Interviewer: What is the target, and where does the binder sit?

Designer: It is a bacterial DUF4143 domain-containing protein, possibly just one domain. The site spans strands and nearby helices and loops, and the binder is a nanobody. All structures and binding effects here are computed predictions, not measurements.

Interviewer: The target sequence is: MGASWEGFATQQVVAAIEARADECHFWATHAGAELDLLVVRGNRRRGFEIERTESPKTTKSMHIALEDLELDSLDVVHAGQHTFPLSERIRAVAISDITSALDPLG

The starting nanobody, numbered sequentially rather than by an antibody scheme, is: EVQLVESGGGVVQPGGSLRLSCAASGFTFSSYPMYWYRQAAGIERELIASISRRGFALYVDSVKGRFTISRDNSENTMYLQMNSLRAEDTGLYYCARAKGRASKLFPKPGEAAFYWGQGTLVTVSS

Predicted structure:
């Protein structure tokens, strides 16, 4: 098995937002909250969850990450066909839409 | 005490394959991202692959399509399958554990203290 779907999706996100290698992090807390990808540039903090599902939904970890990391936004990259909001600050982004839906960091 | 032990290195012809293993002990393996680095003679260690806690893999361009990183959290072991080996892949291969549960996807060799194994030697020559 070559690169995983999740690894491929993560690299596509990093490319689309033009993040530098030193700006990208795996994140987790001692208490068990986790975020697949945290990107930090200055005051800009963007979160991404990478899920091979066609039915993305919000989780406690996402809300904890939004609050504790003071994220600007959180995108859930998924295997379904559509990009749509999941909640106020959380959006589902189809993997096929990464380039069109994600803006470069400024 | 954190311990990482690499094995599986050896001598192979160009185009050949090897599978490296990294046996981990002394910590909760499934809680940390893990990394493979390599070091050619006279050069600093370079990152070649990263793997998340739940097993998704990231690679540097020079090994994409040829190398596969994986982990078995139930066996506390990380692997590196190396195919289509080239002479420039010759070097000492290290597995590494990030300092904490939050760590960079592509950490530079000197950025923070890592826990390192002793390395396993891979030689690609005719």
């Amino acid at each position: 098995m070559g690169a995983s779907w999740e690894g491929f999706a993560t690299q596509q996100v990093v490319a689309a937002i033009e993040a530098r290698a030193d700006e990208c992090h795996f994140w987790a807390t001692h208490a068990g909250a986790e975020l697949d990808l945290l990107v930090v540039r200055g005051n800009r903090r963007r979160g991404f969850e990478i899920e091979r599902t066609e039915s993305p939904k919000t989780t406690k970890s996402m809300h904890i990450a939004l609050e504790d990391l003071e994220l600007d936004s959180l995108d859930v990259v998924h295997a379904g066909q559509h990009t749509f909001p999941l909640s106020e600050r959380i959006r589902a982004v189809a993997i096929s839409d990464i380039t069109s839906a994600l803006d470069p960091l400024g | 005490e954190v311990q990482l032990v690499e094995s599986g290195g050896g001598v192979v012809q160009p185009g050949g394959s090897l599978r490296l293993s990294c046996a981990a002990s002394g910590f909760t393996f499934s809680s940390y991202p893990m990394y493979w680095y390599r070091q050619a003679a006279g050069i600093e260690r370079e990152l070649i692959a990263s793997i998340s806690r739940r097993g998704f893999a990231l690679y540097v361009d020079s090994v994409k399509g040829r190398f596969t990183i994986s982990r078995d959290n139930s066996e506390n072991t990380m692997y590196l399958q190396m195919n289509s080996l080239r002479a420039e892949d010759t070097g000492l291969y290290y597995c590494a554990r990030a300092k904490g549960r939050a760590s960079k996807l592509f950490p530079k060799p000197g950025e923070a203290a890592f826990y390192w194994g002793q390395g396993t030697l891979v030689t690609v020559s005719s």

Is the effect of p.Arg53Tyr with p.Ser103Trp on affinity positive, negative, or null?

Designer: Binder Arg53, in the CDR2 loop, forms a salt bridge with target Glu34, while Ser103, in CDR3, shares a backbone hydrogen bond with target Phe26. The predicted effect is strongly negative. No reliable pose emerges. Two bulky rings may crowd the site, but neither can be blamed alone.

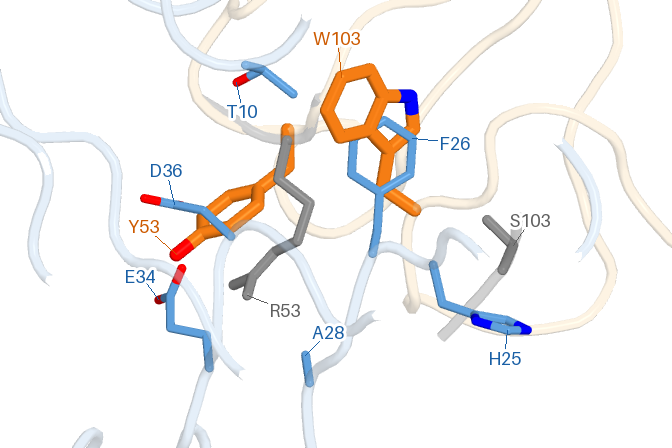
Mutations p.Arg53Tyr and p.Ser103Trp are overlaid on the earlier pose, with old side chains gray, new ones orange, and target residues, including Phe26 and Glu34, blue. Only one of the repeated predictions is pictured each time, with dashes for its possible hydrogen bonds; the text follows the consensus of the predictions, so the two can differ.

Interviewer: Is the mutant with p.Tyr59Thr and p.Lys104Glu a better binder than the start?

Designer: Binder Tyr59 touches target Ala3, and binder Lys104 lies against target Asp22 and His25. The mutant is predicted to bind more poorly. Its placement is uncertain. Glutamate might repel Asp22, though losing the tyrosine could also matter.

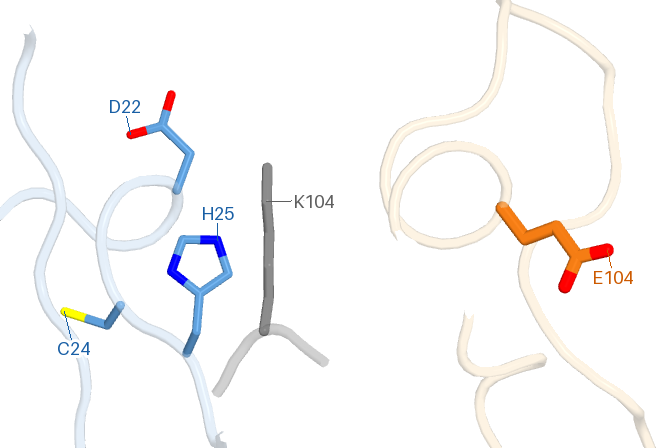
Mutation p.Lys104Glu is overlaid on the earlier pose beside target Asp22, Cys24 and His25.

Interviewer: Would you expect p.Ser103Val alone to loosen the hold?

Designer: The serine bonds to target Phe26 through its backbone. Yes, the predicted hold loosens. Valine could offer the same bond, and without a dependable pose the cause is unclear.

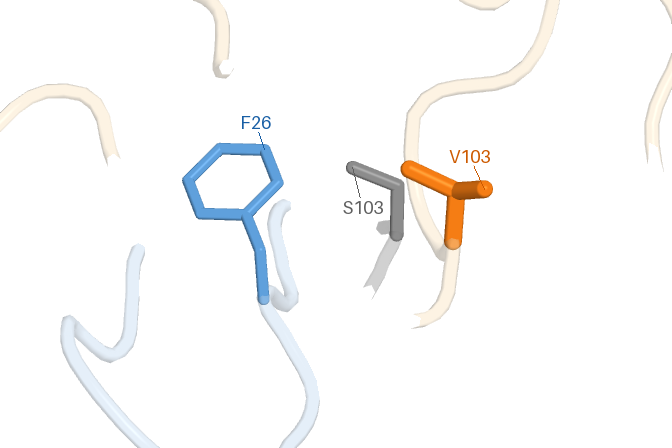
Mutation p.Ser103Val appears beside target Phe26.

Interviewer: What effect does p.Arg53His have on affinity?

Designer: It replaces the arginine paired with target Glu34. The predicted effect is strongly positive, making this the current lead. Histidine only grazes the target, but in CDR1, binder Ser31 gains a backbone hydrogen bond with target Thr29, and binder Tyr32 and Pro33 meet target Ala28. A shorter side chain may let that loop approach.

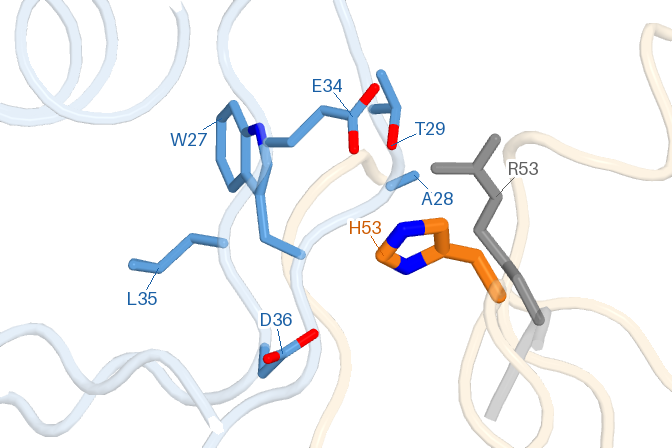
Mutation p.Arg53His appears among target residues including Trp27, Thr29, Glu34 and Asp36.

Interviewer: Does adding p.Arg54His make a better binder?

Designer: Binder Arg54, in CDR2, has a salt bridge to target Asp36 and a hydrogen bond to the backbone of target Ile50. No, predicted binding is far poorer. There is no trustworthy pose, but a short, rigid ring may fit badly here.

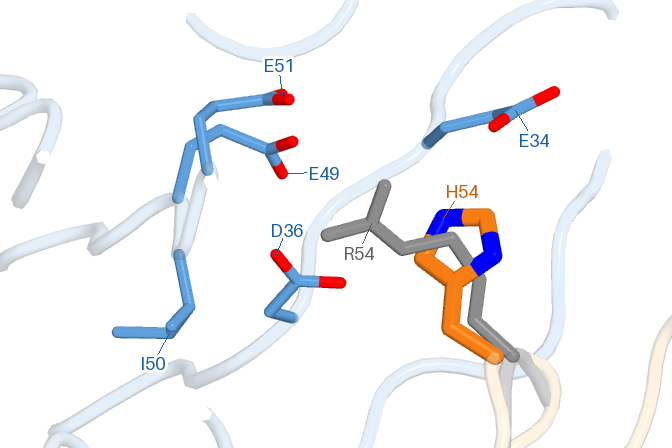
Mutation p.Arg54His is overlaid on the earlier pose near target Glu34, Asp36 and Ile50.

Interviewer: Would p.His53Asn loosen the hold?

Designer: The histidine brushes target Trp27, Thr29 and Glu34 through Asp36. No, the predicted hold is about unchanged, so histidine stays. In a shifted pose, asparagine touches target Phe26 and hydrogen-bonds to Asp36, and binder Arg54 gains contacts. The recently gained CDR1 contacts disappear, perhaps cancelling the benefit.

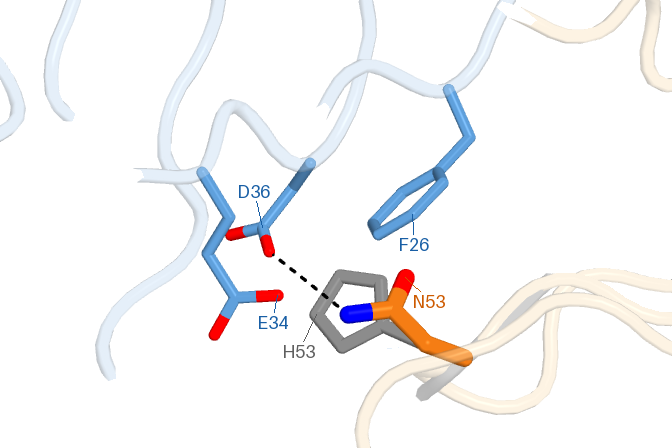
Mutation p.His53Asn appears near target Phe26, Glu34 and Asp36, with the old binder overlaid on the new pose.

Interviewer: Is p.Ala102Phe with p.Ser103Val positive, negative, or null?

Designer: In CDR3, Ala102 rests on target His25 and Trp27, and binder Ser103 bonds to the backbone of target Phe26. The prediction is positive, and both join the current lead. Phenylalanine also reaches target Leu38, while valine keeps the backbone bond and lies against Phe26. The pose shifts, trading those same CDR1 contacts for ones between binder His53 and target Phe26 and Asp36. Extra hydrophobic contact plausibly helps, but valine alone hurts in the starting design, so the credit goes to the pair in this setting.

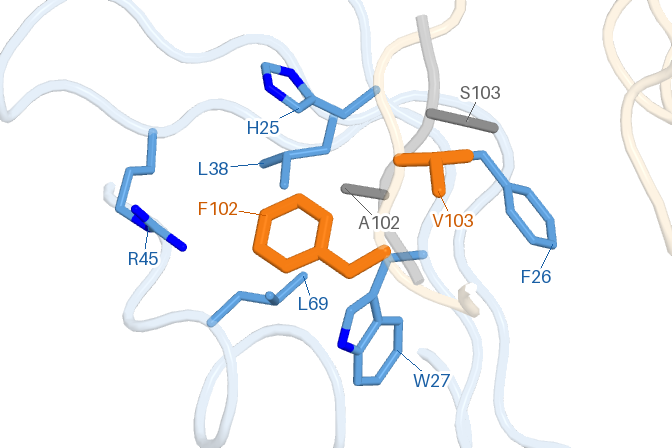
Mutations p.Ala102Phe and p.Ser103Val appear with target His25, Phe26, Trp27 and Leu38.

Interviewer: Is the mutant with p.Phe102Val and p.Val103His better than the current lead?

Designer: The outgoing pair covers target His25, Phe26, Trp27 and Leu38. No, it is predicted to be far poorer. No convincing pose results. Shrinking one side chain and making its neighbour larger and more polar may spoil the hydrophobic fit.

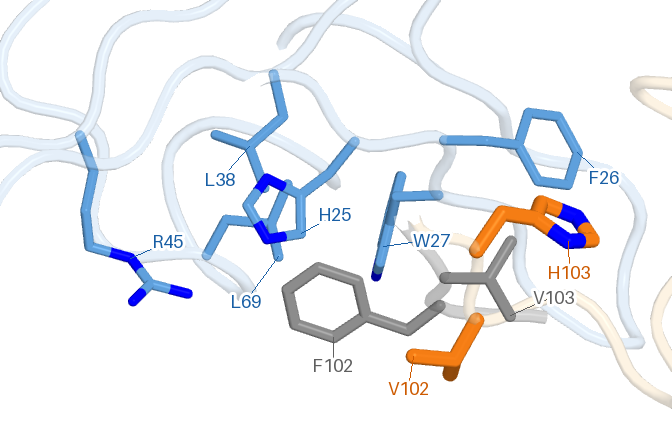
Mutations p.Phe102Val and p.Val103His are overlaid on the earlier pose near target His25, Phe26, Trp27 and Leu38.

Interviewer: Would p.Phe102Met loosen the hold?

Designer: The ring sits against target His25, Trp27 and Leu38. Yes, the modelled hold loosens. Methionine touches the same three, while binder Arg54 loses a salt bridge to target Glu6. A flat ring probably suits this partly aromatic patch better than a flexible chain.

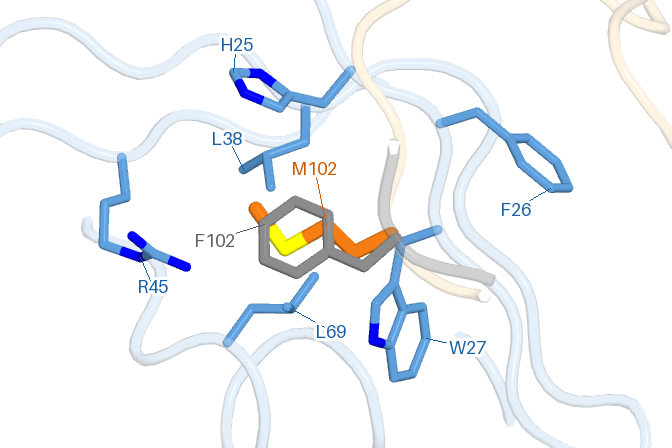
Mutation p.Phe102Met appears beside target His25, Trp27 and Leu38.

Interviewer: What is the effect of p.His53Asn in the current lead?

Designer: The histidine now contacts target Phe26 and hydrogen-bonds to target Glu34 and Asp36. The predicted effect is positive, and asparagine is kept. It retains the Phe26 contact and Asp36 bond, although binder Arg54 again loses its bridge to target Glu6. The compact amide may suit this background, where the CDR1 contacts it previously cost are already gone.

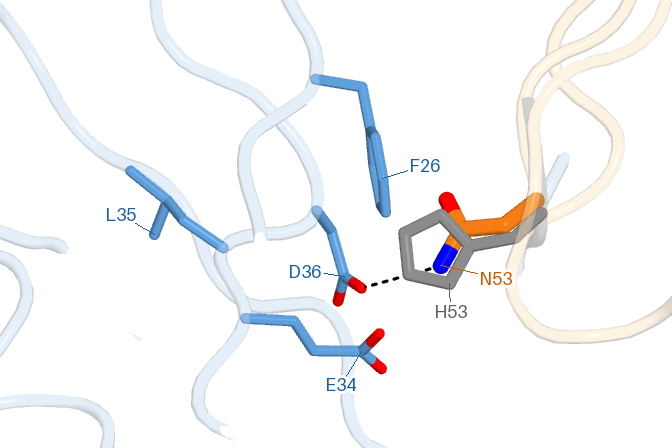
Mutation p.His53Asn appears with target Phe26, Glu34 and Asp36.

Interviewer: Does p.Arg101Trp give a better binder?

Designer: Binder Arg101, in CDR3, lies along target Ala28, Thr29 and His30, hydrogen-bonding to His30 and the Ala28 backbone. No, predicted binding is much poorer. Only the backbone bond survives, suggesting that the rigid ring cannot follow this surface.

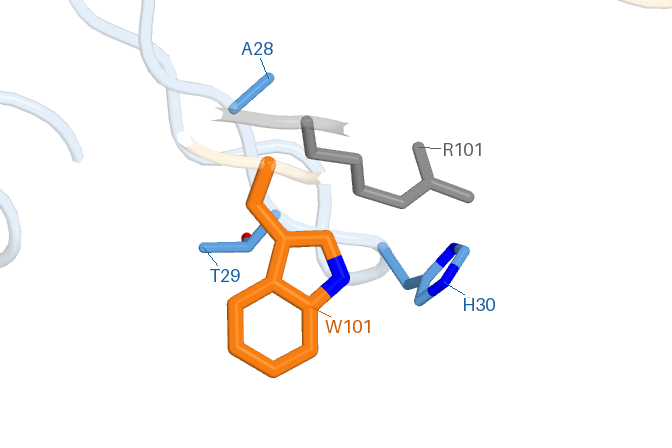
Mutation p.Arg101Trp appears beside target Ala28, Thr29 and His30.

Interviewer: Would you expect p.Lys104Ser to loosen the hold?

Designer: The lysine leans on target His25. No, the computed hold is about the same, and lysine stays. Serine only skims target Cys24 and His25, so the long side chain seems to add little.

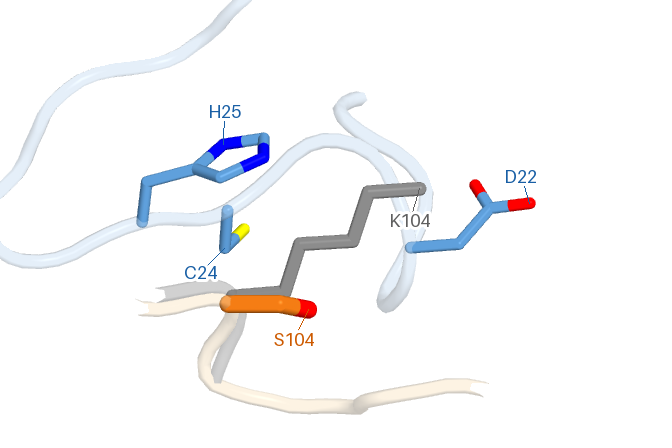
Mutation p.Lys104Ser appears near target Asp22, Cys24 and His25.

Interviewer: Is p.Ser31Phe positive, negative, or null?

Designer: This CDR1 serine makes only glancing contact with target Phe26 and Glu34. The prediction is strongly negative. Phenylalanine touches both just as lightly, so the contacts do not explain the drop.

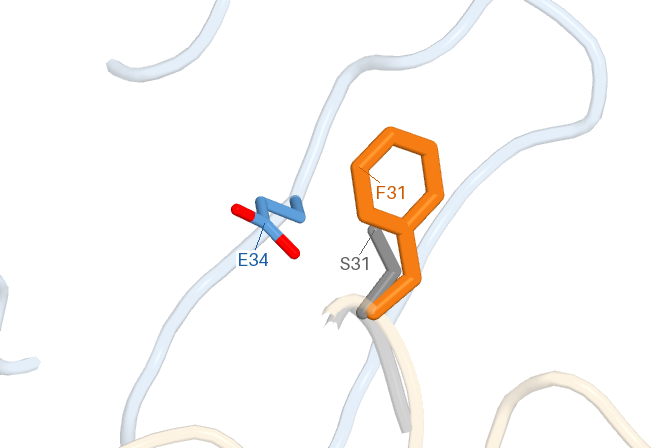
Mutation p.Ser31Phe appears beside target Glu34.

Interviewer: Is the p.Arg101Ser mutant better than the current lead?

Designer: The arginine spans target Ala28 to His30. No, it is predicted to bind more poorly. Serine keeps just the backbone bond, and binder Tyr32 gains contact with target Phe26. Both replacements here suggest that arginine's reach and hydrogen bonding matter.

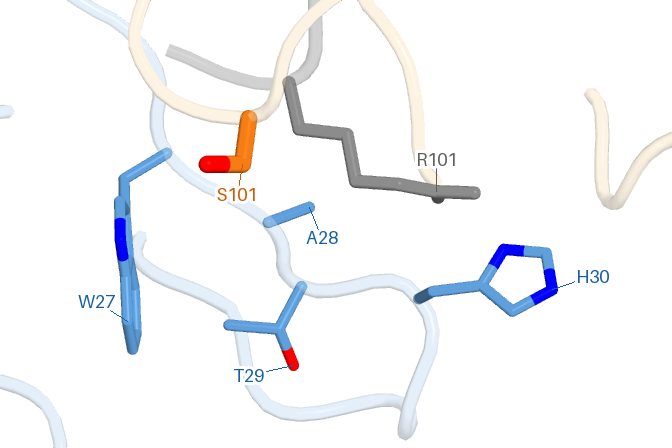
Mutation p.Arg101Ser appears with target Trp27 through His30.

Interviewer: Would p.Leu58Tyr loosen the hold?

Designer: Binder Leu58, in CDR2, now rests on target Ala21. Yes, the predicted hold loosens greatly. Tyrosine meets target Thr10 and Phe26 in a shifted pose. Other binder residues gather on Phe26, but Asn53 loses target Phe26 and Asp36, and binder Arg54 loses its bond to target Ser4. The larger ring may displace the loop.

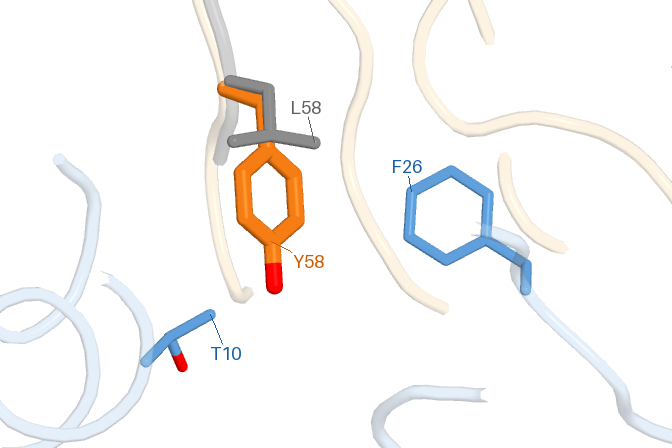
Mutation p.Leu58Tyr appears near target Thr10 and Phe26, with the old binder overlaid on the new pose.

Interviewer: How does p.Lys108Leu affect affinity?

Designer: This CDR3 lysine just reaches target Asp22. The predicted effect is negative. Leucine makes no consistent target contact, and binder Arg101 loses its hydrogen bond to target His30. Lysine may supply charge attraction or support the loop's shape.

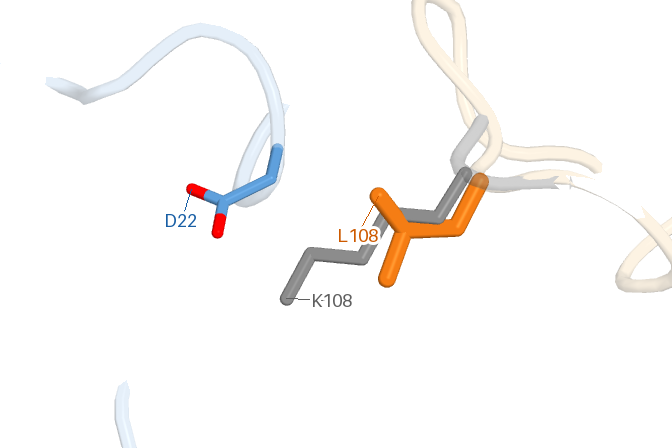
Mutation p.Lys108Leu appears with target Asp22.

Interviewer: Does p.Arg54Ile make a better binder?

Designer: The arginine contacts target Glu6, forms a salt bridge with Asp36 and bonds to the Ile50 backbone, while its own backbone bonds to target Ser4 and Gly7. Yes, predicted binding is better, and this becomes the current lead. Isoleucine keeps the Ser4 and Gly7 bonds and nestles against Glu6, Asp36 and Ile50. Given histidine's earlier result, a good nonpolar fit seems a likelier reason than simply removing charge.

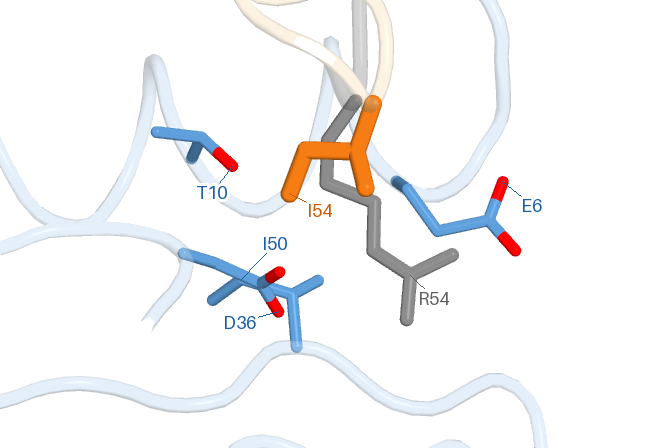
Mutation p.Arg54Ile appears among target Glu6, Thr10, Asp36 and Ile50.

Interviewer: Would p.Lys104Ser loosen the hold in this background?

Designer: The lysine still rests on target His25. No, the predicted hold is essentially unchanged, and lysine remains. Serine grazes target Asp22, Cys24 and His25, again suggesting that this side chain contributes little.

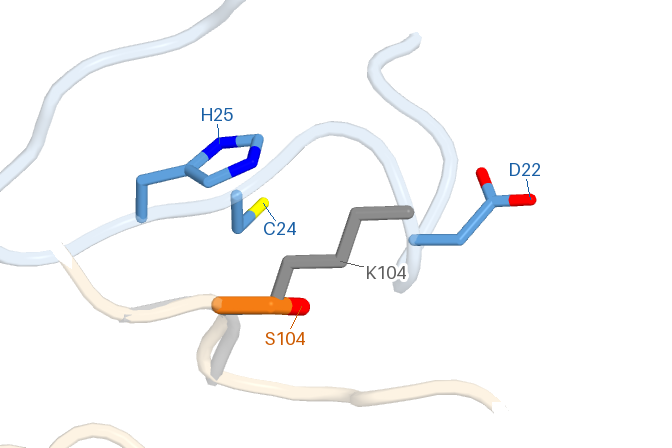
Mutation p.Lys104Ser appears beside target Asp22, Cys24 and His25.

Interviewer: Which design ranks best overall?

Designer: The one carrying p.Arg53Asn, p.Arg54Ile, p.Ala102Phe and p.Ser103Val. It is predicted to bind far better than the start, with a confidently modelled interface. Its sequence is: EVQLVESGGGVVQPGGSLRLSCAASGFTFSSYPMYWYRQAAGIERELIASISNIGFALYVDSVKGRFTISRDNSENTMYLQMNSLRAEDTGLYYCARAKGRFVKLFPKPGEAAFYWGQGTLVTVSS

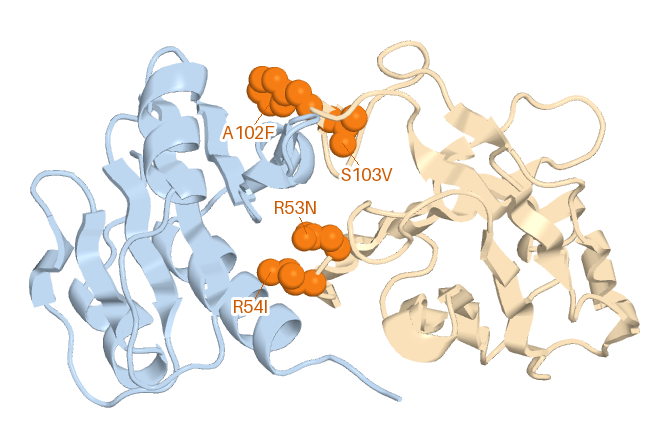
The whole complex shows the target in pale blue and the binder in pale orange, with side chains that differ from the start as orange spheres.

Interviewer: What does this target want from a binder?

Designer: The predictions favor a CDR3 running along the target's strand, with binder positions 101, 103 and 105 making backbone hydrogen bonds to target Ala28, Phe26 and Cys24. They favor arginine at 101 reaching target His30, and phenylalanine at 102 against target His25, Trp27, Leu38 and Leu69, accompanied by valine at 103. In CDR2, they favor a compact polar residue at 53 bonding to target Asp36 and a branched hydrophobic one at 54 against target Ile50. Binder Phe56 covers target Thr10, Gln11 and Val14, while binder Leu58 and Phe106 meet target Ala21.

Position 104 accepts lysine or serine, though glutamate is suspect. The predictions discourage large rings at binder positions 31, 58 and 101, histidine at 54 and leucine at 108. They also favor judging each mutation in context, since its value can change as the pose shifts.